Side-chain changes in an antibody Fv directed at an MqsR family toxin

The target was a bacterial MqsR family toxin from a type II toxin-antitoxin system.

Target sequence (residues cited without a prefix): MEKRKPHYGLDALKMLLLHESTRIVTRSGRLGAAMLGYFDDEAMVSRVIRLVPREFYKSMTTYGNSRIWQDVYRTKDGNVGIYVKLQKSLDGKGVIISFKPLDEEVV

Starting Fv (heavy chain H: and light chain L:, each numbered sequentially): VH: QVQLVQSGAEVKKPGSSVKVSCKASGGTSNIYVLSWVRQAPGQGLEWMGGIVPILGTANYAQKFQGRVTITADESTSTAYMELSSLRSEDTAVYYCARYHPLKTKNRKEYWGRGTLVTVSS VL: DIQMTQSPSTLSASVGDRVTITCRASEGNINFVAWYQQKPGKAPKLLIYKVSNLASGVPSRFSGSRSGTEFTLTISSLQPDDFATYYCQQEQLLPWTFGGGTKVEIK

Co-folded model of the target and the binder:
């Protein structure tokens, strides 16, 4: 399912991601970020902190029994587009699910 | 190196309010957590609240919710803590402290020298 | 809120003694505990963060550990500079909370 409104407050997600105690960065998020020159969590989170509400693209759910919403932001560094997918975990942590070049769309 | 300079000591009457400032110099990052911690005479440390200025978001200990307001002015590199409806038990030294939350491998933490606030009739 | 119960409140020791100070968290899954040293008239100084990480410039005689919900600061051989008050703080969940403090005095 998809919707055109954020499921999470952006500043709330940023607050969770700021603190290591409430941050999760997935392996796929780290691998995608490395392609963009973001080589550690500090660099990735520093970039996520600069997201603004107008960069919101969509919210979506994953396939399966879980009804967990994920908020997608599209931003850029110069001419290089960046796809950022964020969620909140069941135990209330902020999660970077994806951080990758926009041209990495799955068919 | 970051240096935190706090405003001077204050004497206040019960029922009034106080606003303590904390000015930073030497810092280059706009990502930091700034906390306010108080200590009553002969007592322990008490976390009052904090702010992440780049987010504009403040969080408060429940004990102070509704009486404390924490703000930051990035143009002057100054944070403020305002405590209202003062009582004698609010007599304490008020510290500001800050650190970069993303520097997890070599955490550096900076403290002000404290501001004595005395509440007496 | 997570409560941090610190003990003892006061401890008398001699130079060279092994000193142990404990904090007990009111909840499990606490992995972000800091320890502070404070001398009279001075601001607190960070000693240890994230349970066992020694802050820069802190002597190696200081160490931190945990067992379940109990967190321990150890000074392996007390030095004259170590007579101070020590506080634990949890930084796992907002609002952050301090322990009540342990004053280490000359015997």
């Amino acid at each position: 399912m998809e919707k055109r409104k954020p499921h999470y407050g952006l500043d709330a997600l940023k607050m969770l991601l700021l603190h290591e105690s409430t941050r999760i960065v997935t392996r796929s998020g780290r691998l995608g970020a490395a392609m963009l020159g973001y080589f550690d969590d500090e660099a990735m989170v520093s970039r996520v902190i600069r997201l603004v509400p107008r960069e919101f693209y969509k919210s979506m759910t994953t396939y399966g029994n879980s009804r967990i919403w994920q908020d997608v932001y599209r931003t850029k560094d110069g001419n290089v587009g960046i796809y950022v997918k964020l969620q909140k975990s069941l135990d209330g942590k902020g999660v970077i699910i994806s951080f990758k070049p926009l041209d990495e769309e799955v068919v | 190196q970051v240096q935190l300079v706090q405003s001077g000591a204050e004497v206040k009457k019960p029922g009034s309010s106080v606003k303590v400032s904390c000015k930073a110099s030497g810092g280059t990052s706009n990502i930091y957590v700034l906390s306010w911690v108080r200590q009553a005479p002969g007592q322990g440390l008490e976390w009052m609240g904090g702010i992440v200025p780049i987010l504009g978001t403040a969080n408060y200990a429940q004990k102070f919710q509704g009486r404390v307001t924490i703000t930051a002015d990035e143009s002057t590199s100054t944070a403020y803590m305002e405590l209202s409806s003062l009582r004698s038990e609010d007599t304490a030294v008020y510290y500001c402290a800050r650190y970069h939350p993303l520097k997890t491998k070599n955490r550096k933490e900076y403290w002000g020298r404290g501001t004595l606030v005395t509440v007496s009739s | 809120d997570i409560q941090m119960t610190q003990s003892p409140s006061t401890l008398s020791a001699s130079v060279g003694d092994r000193v142990t100070i404990t904090c007990r968290a009111s909840e499990g899954n606490i992995n972000f505990v800091a320890w502070y040293q404070q001398k009279p008239g001075k601001a607190p100084k960070l000693l240890i963060y994230k349970v066992s990480n020694l802050a820069s410039g802190v002597p190696s005689r200081f160490s931190g550990s945990r067992s379940g919900t109990e967190f321990t600061l150890t000074i392996s051989s007390l030095q004259p500079d170590d007579f101070a008050t020590y506080y634990c703080q949890q930084e796992q969940l907002l609002p952050w909370t301090f322990g009540g403090g342990t004053k280490v005095e000359i015997k």

All structures and outcomes were computed, so each verdict rests on a predicted interface and not on a measured affinity.

1. The first candidate, H:Pro101Thr, was predicted to bind far more weakly than the starting Fv, which remained the working design. The proline in CDR-H3 had rested against Leu18, whereas the threonine variant could not be placed reliably on the target. The ring may have supplied both a nonpolar surface and a restraint on the loop.

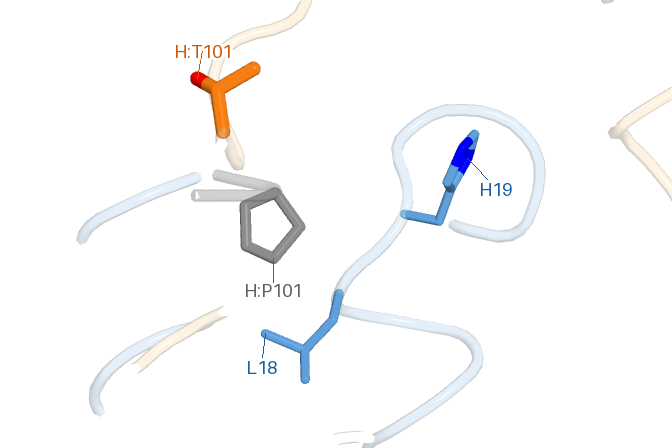
H:Pro101Thr beside Leu18 and His19, with the old side chain in gray, the new one in orange and target residues in blue. Dashes in these pictures mark polar contacts in a single prediction; the text goes by what most predictions agree on, which may be fewer bonds.

2. Together, H:Thr57Ile and L:Asn29Asp gave tighter predicted binding, and both entered the working design. In CDR-H2, threonine had only grazed Met15, while the more hydrophobic isoleucine packed against Met15 and Asp11. Neither residue at L:29 made a steady contact. At Glu42, a hydrogen bond and packing from H:Thr104 replaced the H:Lys103 salt bridge. The isoleucine offered a plausible explanation, but neither change was tested alone.

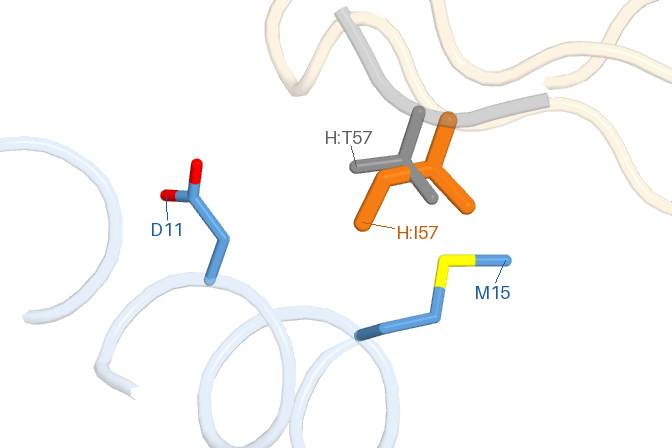
H:Thr57Ile with target residues Asp11 and Met15.

3. With L:Leu93Arg, the Fv was predicted to bind more weakly, and the change was dropped. The CDR-L3 leucine had brushed Thr22, while arginine found no steady partner for its charge. Glu42 also switched back from H:Thr104 to H:Lys103.

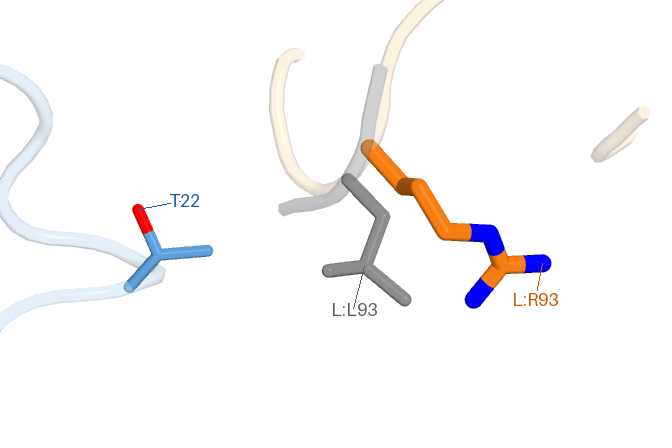
L:Leu93Arg with target residue Thr22.

4. H:Leu55Asn weakened predicted binding and was set aside. This CDR-H2 leucine had lain against Lys14 and Met15, but the polar asparagine only skimmed Asp11, Lys14 and Leu18, suggesting a loss of hydrophobic packing. Elsewhere, H:Ile31 gained contact with Ile49 and H:Leu102 lost contact with Ser46.

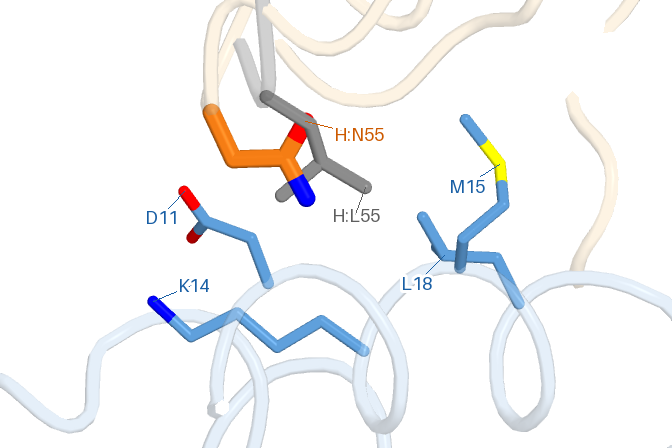
H:Leu55Asn among target residues Asp11, Lys14, Met15 and Leu18.

5. The H:Leu55Arg candidate was predicted to bind far more weakly, so leucine stayed. No reliable binding arrangement emerged. A long, positive side chain was probably ill suited to the leucine's place beside Met15 and the like-charged Lys14.

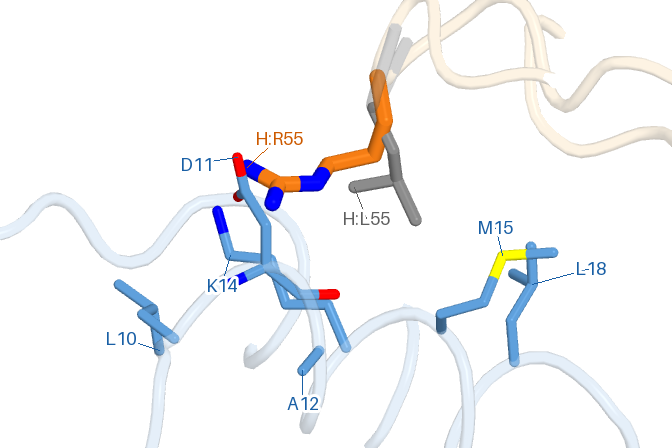
H:Leu55Arg laid onto the working design's pose, with target residues including Asp11, Lys14, Met15 and Leu18.

6. Combining H:Asn59Val with L:Trp96Thr left predicted binding essentially unchanged, and neither was adopted. Valine, like asparagine, only grazed Met15, while threonine gave up the tryptophan's packing on His19. Leu18 lost H:Val52 as a partner but gained H:Leu55. The tryptophan contact may have been dispensable, although the two changes could have offset each other.

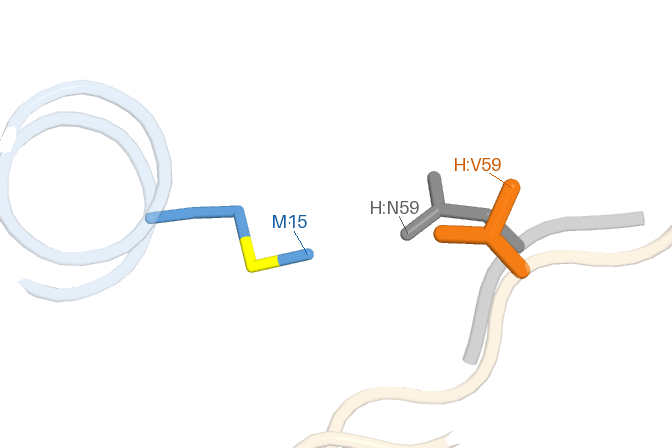
H:Asn59Val with target residue Met15.

7. Weaker binding was predicted for H:Leu55Gln, which was discarded. Glutamine kept the Lys14 contact and formed a hydrogen bond to the Ile49 backbone, but no longer packed on Met15. Alongside the asparagine and arginine results, this suggested that nonpolar packing was worth more here than an added polar bond.

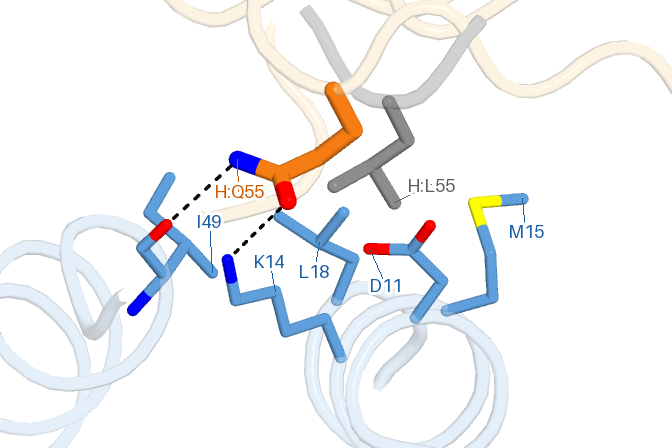
H:Leu55Gln among target residues Asp11, Lys14, Met15, Leu18 and Ile49.

8. L:Phe32Asn produced a candidate predicted to bind far more weakly, and phenylalanine was retained. Its ring in CDR-L1 had covered Glu20 and Ser21, and without it the complex could not be modelled with confidence. A small amide presumably could not replace that broad surface against the target loop.

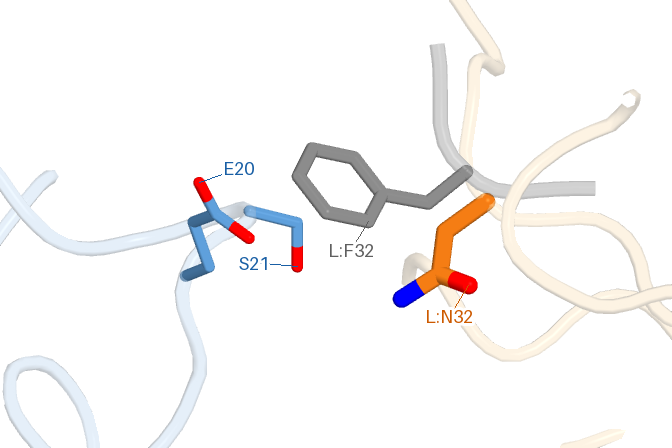
L:Phe32Asn with target residues Glu20 and Ser21.

9. The candidate carrying H:Tyr99Phe was predicted to bind much more weakly and went no further. Removing the hydroxyl ended a marginal contact with His19, and Glu42 again exchanged H:Thr104 for H:Lys103. These modest differences did not explain so large a loss.

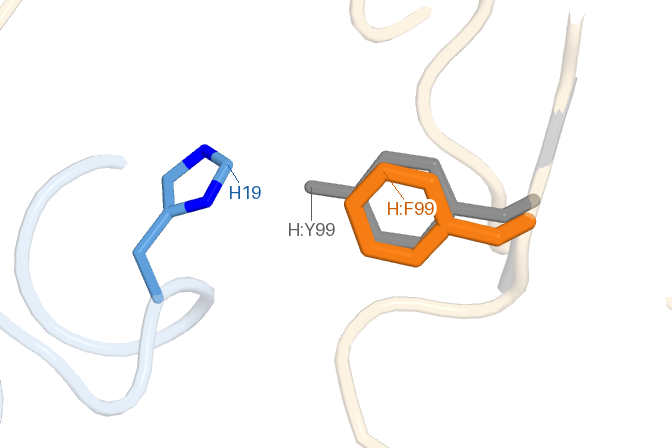
H:Tyr99Phe with target residue His19.

10. For L:Gln92Thr, predicted binding was far weaker, and glutamine was kept. Threonine preserved the backbone hydrogen bond to Ser21 and even added packing there, while Glu42 changed partners as before. The contacts left the result unexplained, although a beta-branched residue may have strained CDR-L3.

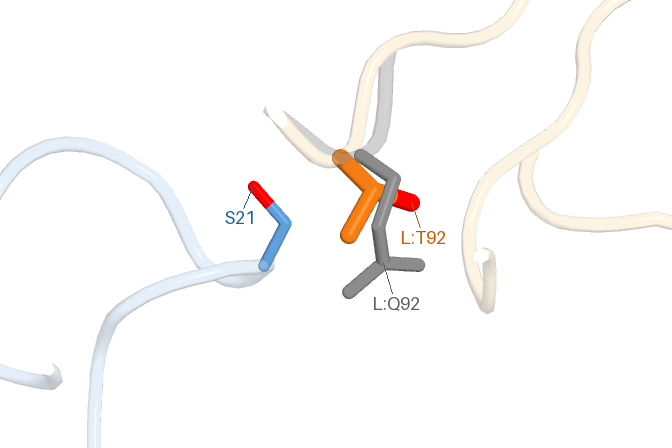
L:Gln92Thr with target residue Ser21.

11. The L:Leu94Val candidate was expected to bind more weakly and was not carried forward. Leucine had just reached Met15, whereas the shorter valine made no steady contact. Reduced reach may have contributed, as may the accompanying loss of H:Leu102 packing on Ser46.

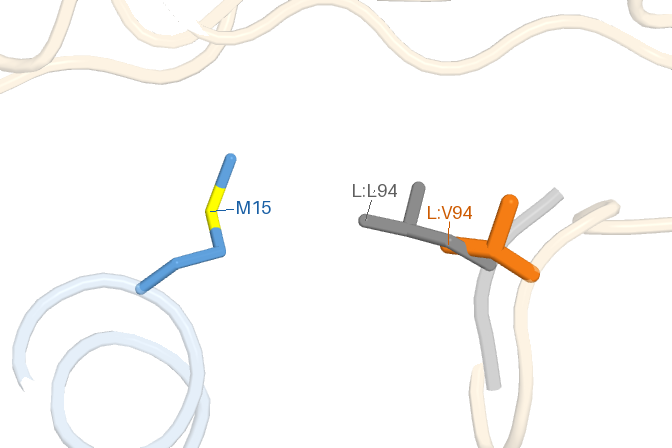
L:Leu94Val with target residue Met15.

12. H:Pro101Val greatly weakened predicted binding and was rejected. Valine maintained the Leu18 contact and added His19, and H:Ile31 also reached Leu18. Since extra nonpolar contact did not compensate, the valine and threonine results both pointed to a role for proline in shaping the loop.

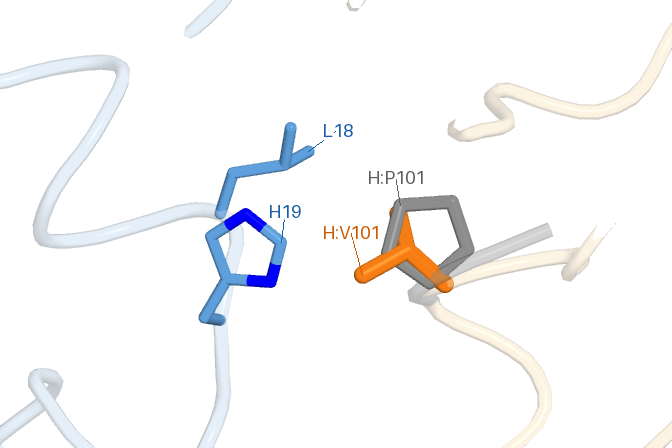
H:Pro101Val with target residues Leu18 and His19.

13. A candidate pairing H:Asn59Asp with H:Tyr99Asp was predicted to bind far more weakly, and both changes were dropped. The original residues had lightly touched Met15 and His19, respectively, while the variant had no dependable placement. Burying new carboxylates may have been costly, but the loss could not be assigned to either change.

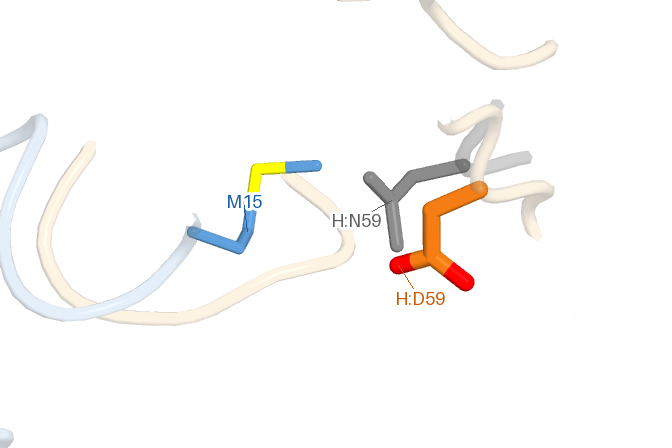
H:Asn59Asp with target residue Met15.

14. Much weaker binding was predicted for H:Leu102Ala, leaving the working design as it was. This CDR-H3 leucine had spanned Leu18, Glu42, Val45 and Ser46, and the alanine variant yielded no trustworthy complex. A methyl group was probably too small to fill the space among these helical residues.

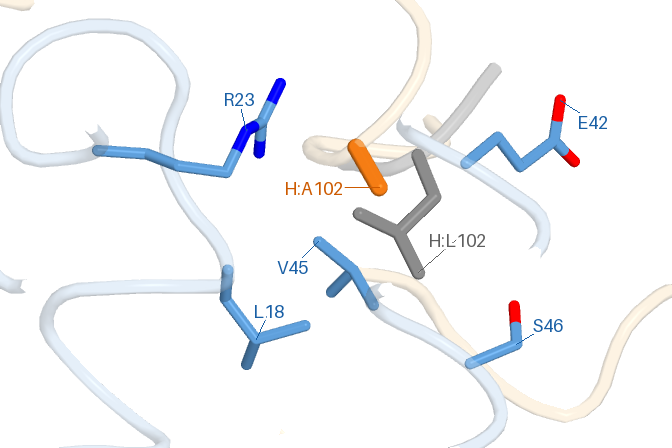
H:Leu102Ala among target residues Leu18, Arg23, Glu42, Val45 and Ser46.

15. With L:Pro95Leu, the Fv was predicted to bind far more tightly and became the working design. Neither proline nor leucine contacted the target steadily, but the neighbours now did: L:Leu93 packed on Met15, Leu18 and His19, and L:Leu94 on Met15. L:Phe32 gained His19, and the H:Lys103 salt bridge to Glu42 returned. Meanwhile, H:Val52 lost contact with Leu18, H:Ile57 with Asp11 and H:Leu102 with Ser46. The benefit appeared indirect, perhaps because removing the proline let CDR-L3 settle against the hydrophobic patch.

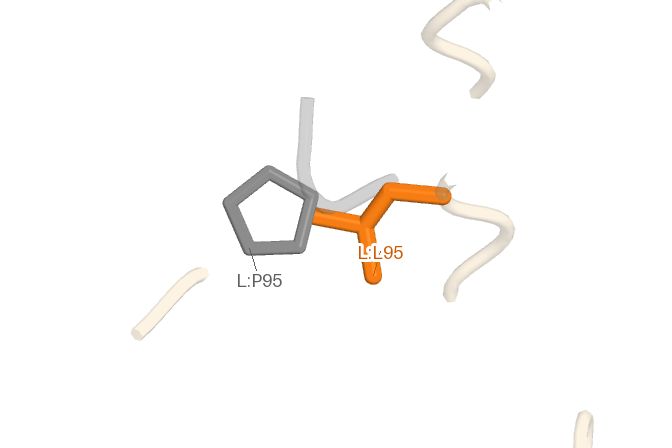
L:Pro95Leu, with no target residue near enough to be drawn.

16. Introducing H:Ile31Ser and L:Leu93Phe made predicted binding far weaker, and neither was kept. The Fv adopted a different pose, with the CDR-H1 serine meeting Met15 where isoleucine had met Ser46. Phenylalanine retained His19 and reached Thr22 but lost Met15 and Leu18. Either the smaller heavy-chain residue or the bulkier light-chain one could have disturbed the fit.

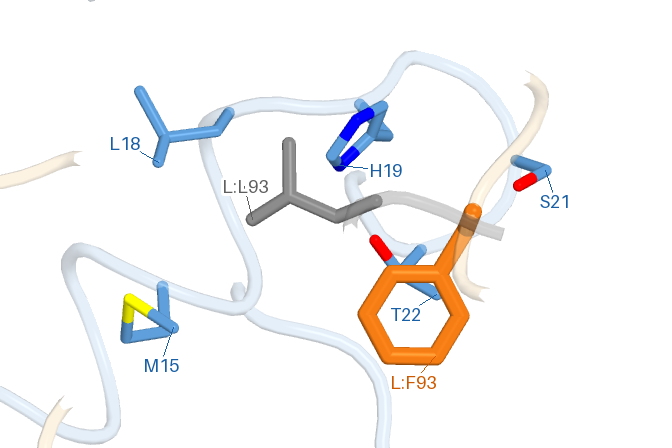
L:Leu93Phe among target residues Met15, Leu18, His19, Ser21 and Thr22.

17. The H:Pro101Glu candidate was predicted to bind far more weakly, so proline remained. Glutamate kept the Leu18 contact and added His19, but the H:Lys103 salt bridge to Glu42 disappeared. A charge beside Leu18 may have been unfavorable, although large losses with polar, nonpolar and acidic replacements alike suggested that proline's geometry mattered most.

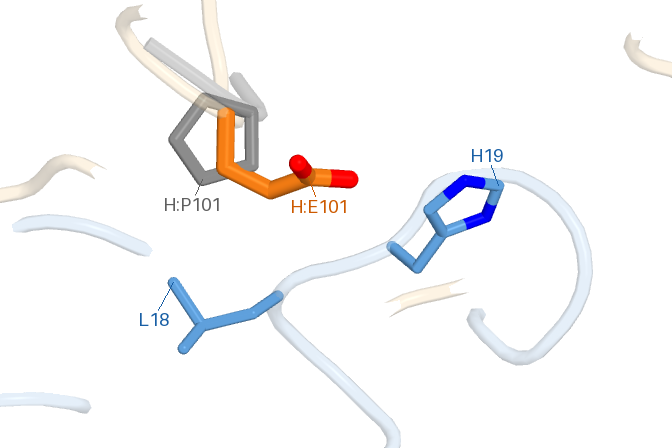
H:Pro101Glu with target residues Leu18 and His19.

18. L:Asp29Phe combined with L:Leu94Tyr gave much weaker predicted binding, and the pair was discarded. The aspartate had by then come to rest on Ser21, a contact that phenylalanine lost. Tyrosine still packed on Met15, adding a hydrogen bond to its backbone and contact with His19, but L:Leu93 lost Leu18. Crowding in CDR-L3 was one possible cause, though the two changes were not separated.

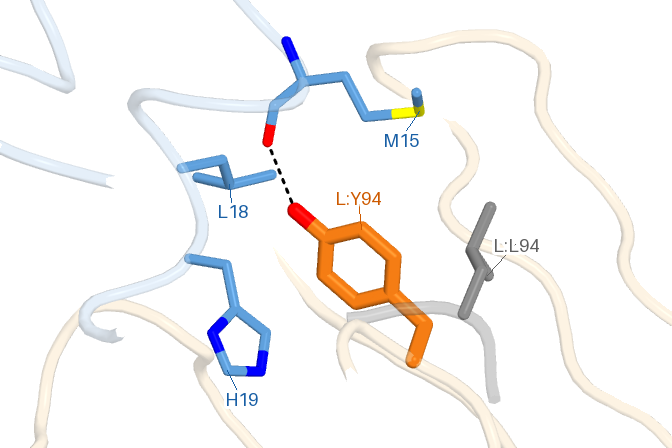
L:Leu94Tyr with target residues Met15, Leu18 and His19.

The best design overall was candidate 15, which carried H:Thr57Ile, L:Asn29Asp and L:Pro95Leu. Its interface was modelled with confidence, and it was predicted to bind far more tightly than the starting Fv.

Final sequence: VH: QVQLVQSGAEVKKPGSSVKVSCKASGGTSNIYVLSWVRQAPGQGLEWMGGIVPILGIANYAQKFQGRVTITADESTSTAYMELSSLRSEDTAVYYCARYHPLKTKNRKEYWGRGTLVTVSS VL: DIQMTQSPSTLSASVGDRVTITCRASEGDINFVAWYQQKPGKAPKLLIYKVSNLASGVPSRFSGSRSGTEFTLTISSLQPDDFATYYCQQEQLLLWTFGGGTKVEIK

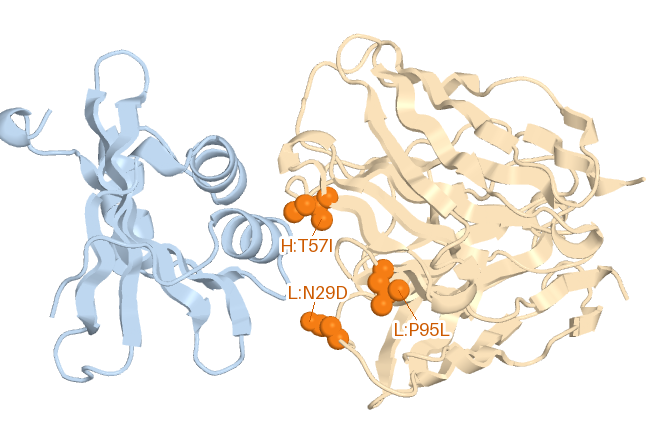
The final complex, with the target in pale blue, the binder in pale orange and side chains that differ from the start as orange spheres.

The predictions favored aliphatic coverage of the target's helical surface around Met15 and Leu18. H:Leu55 and H:Leu102 had the clearest support from single changes, with H:Val52, H:Ile57, L:Leu93 and L:Leu94 completing the patch and H:Ile31 and H:Ile54 extending it to Ser46 and Ile49. The loop from His19 to Ser21 was best met by the aromatic L:Phe32. Polar pairs accompanied this packing (H:Lys103 with Glu42, L:Lys50 with Glu20 and L:Glu91 with His19), although none was tested directly.

Loop shape appeared to matter as well, since the predictions favored proline at H:101 but leucine over proline at L:95. They also favored keeping H:Tyr99 and L:Gln92 despite their sparse contacts. They disfavored polar or charged replacements within the hydrophobic patch, shortened leucines and, less certainly, aromatic bulk at L:93 and L:94. An added contact or hydrogen bond was not in itself a sign of tighter predicted binding.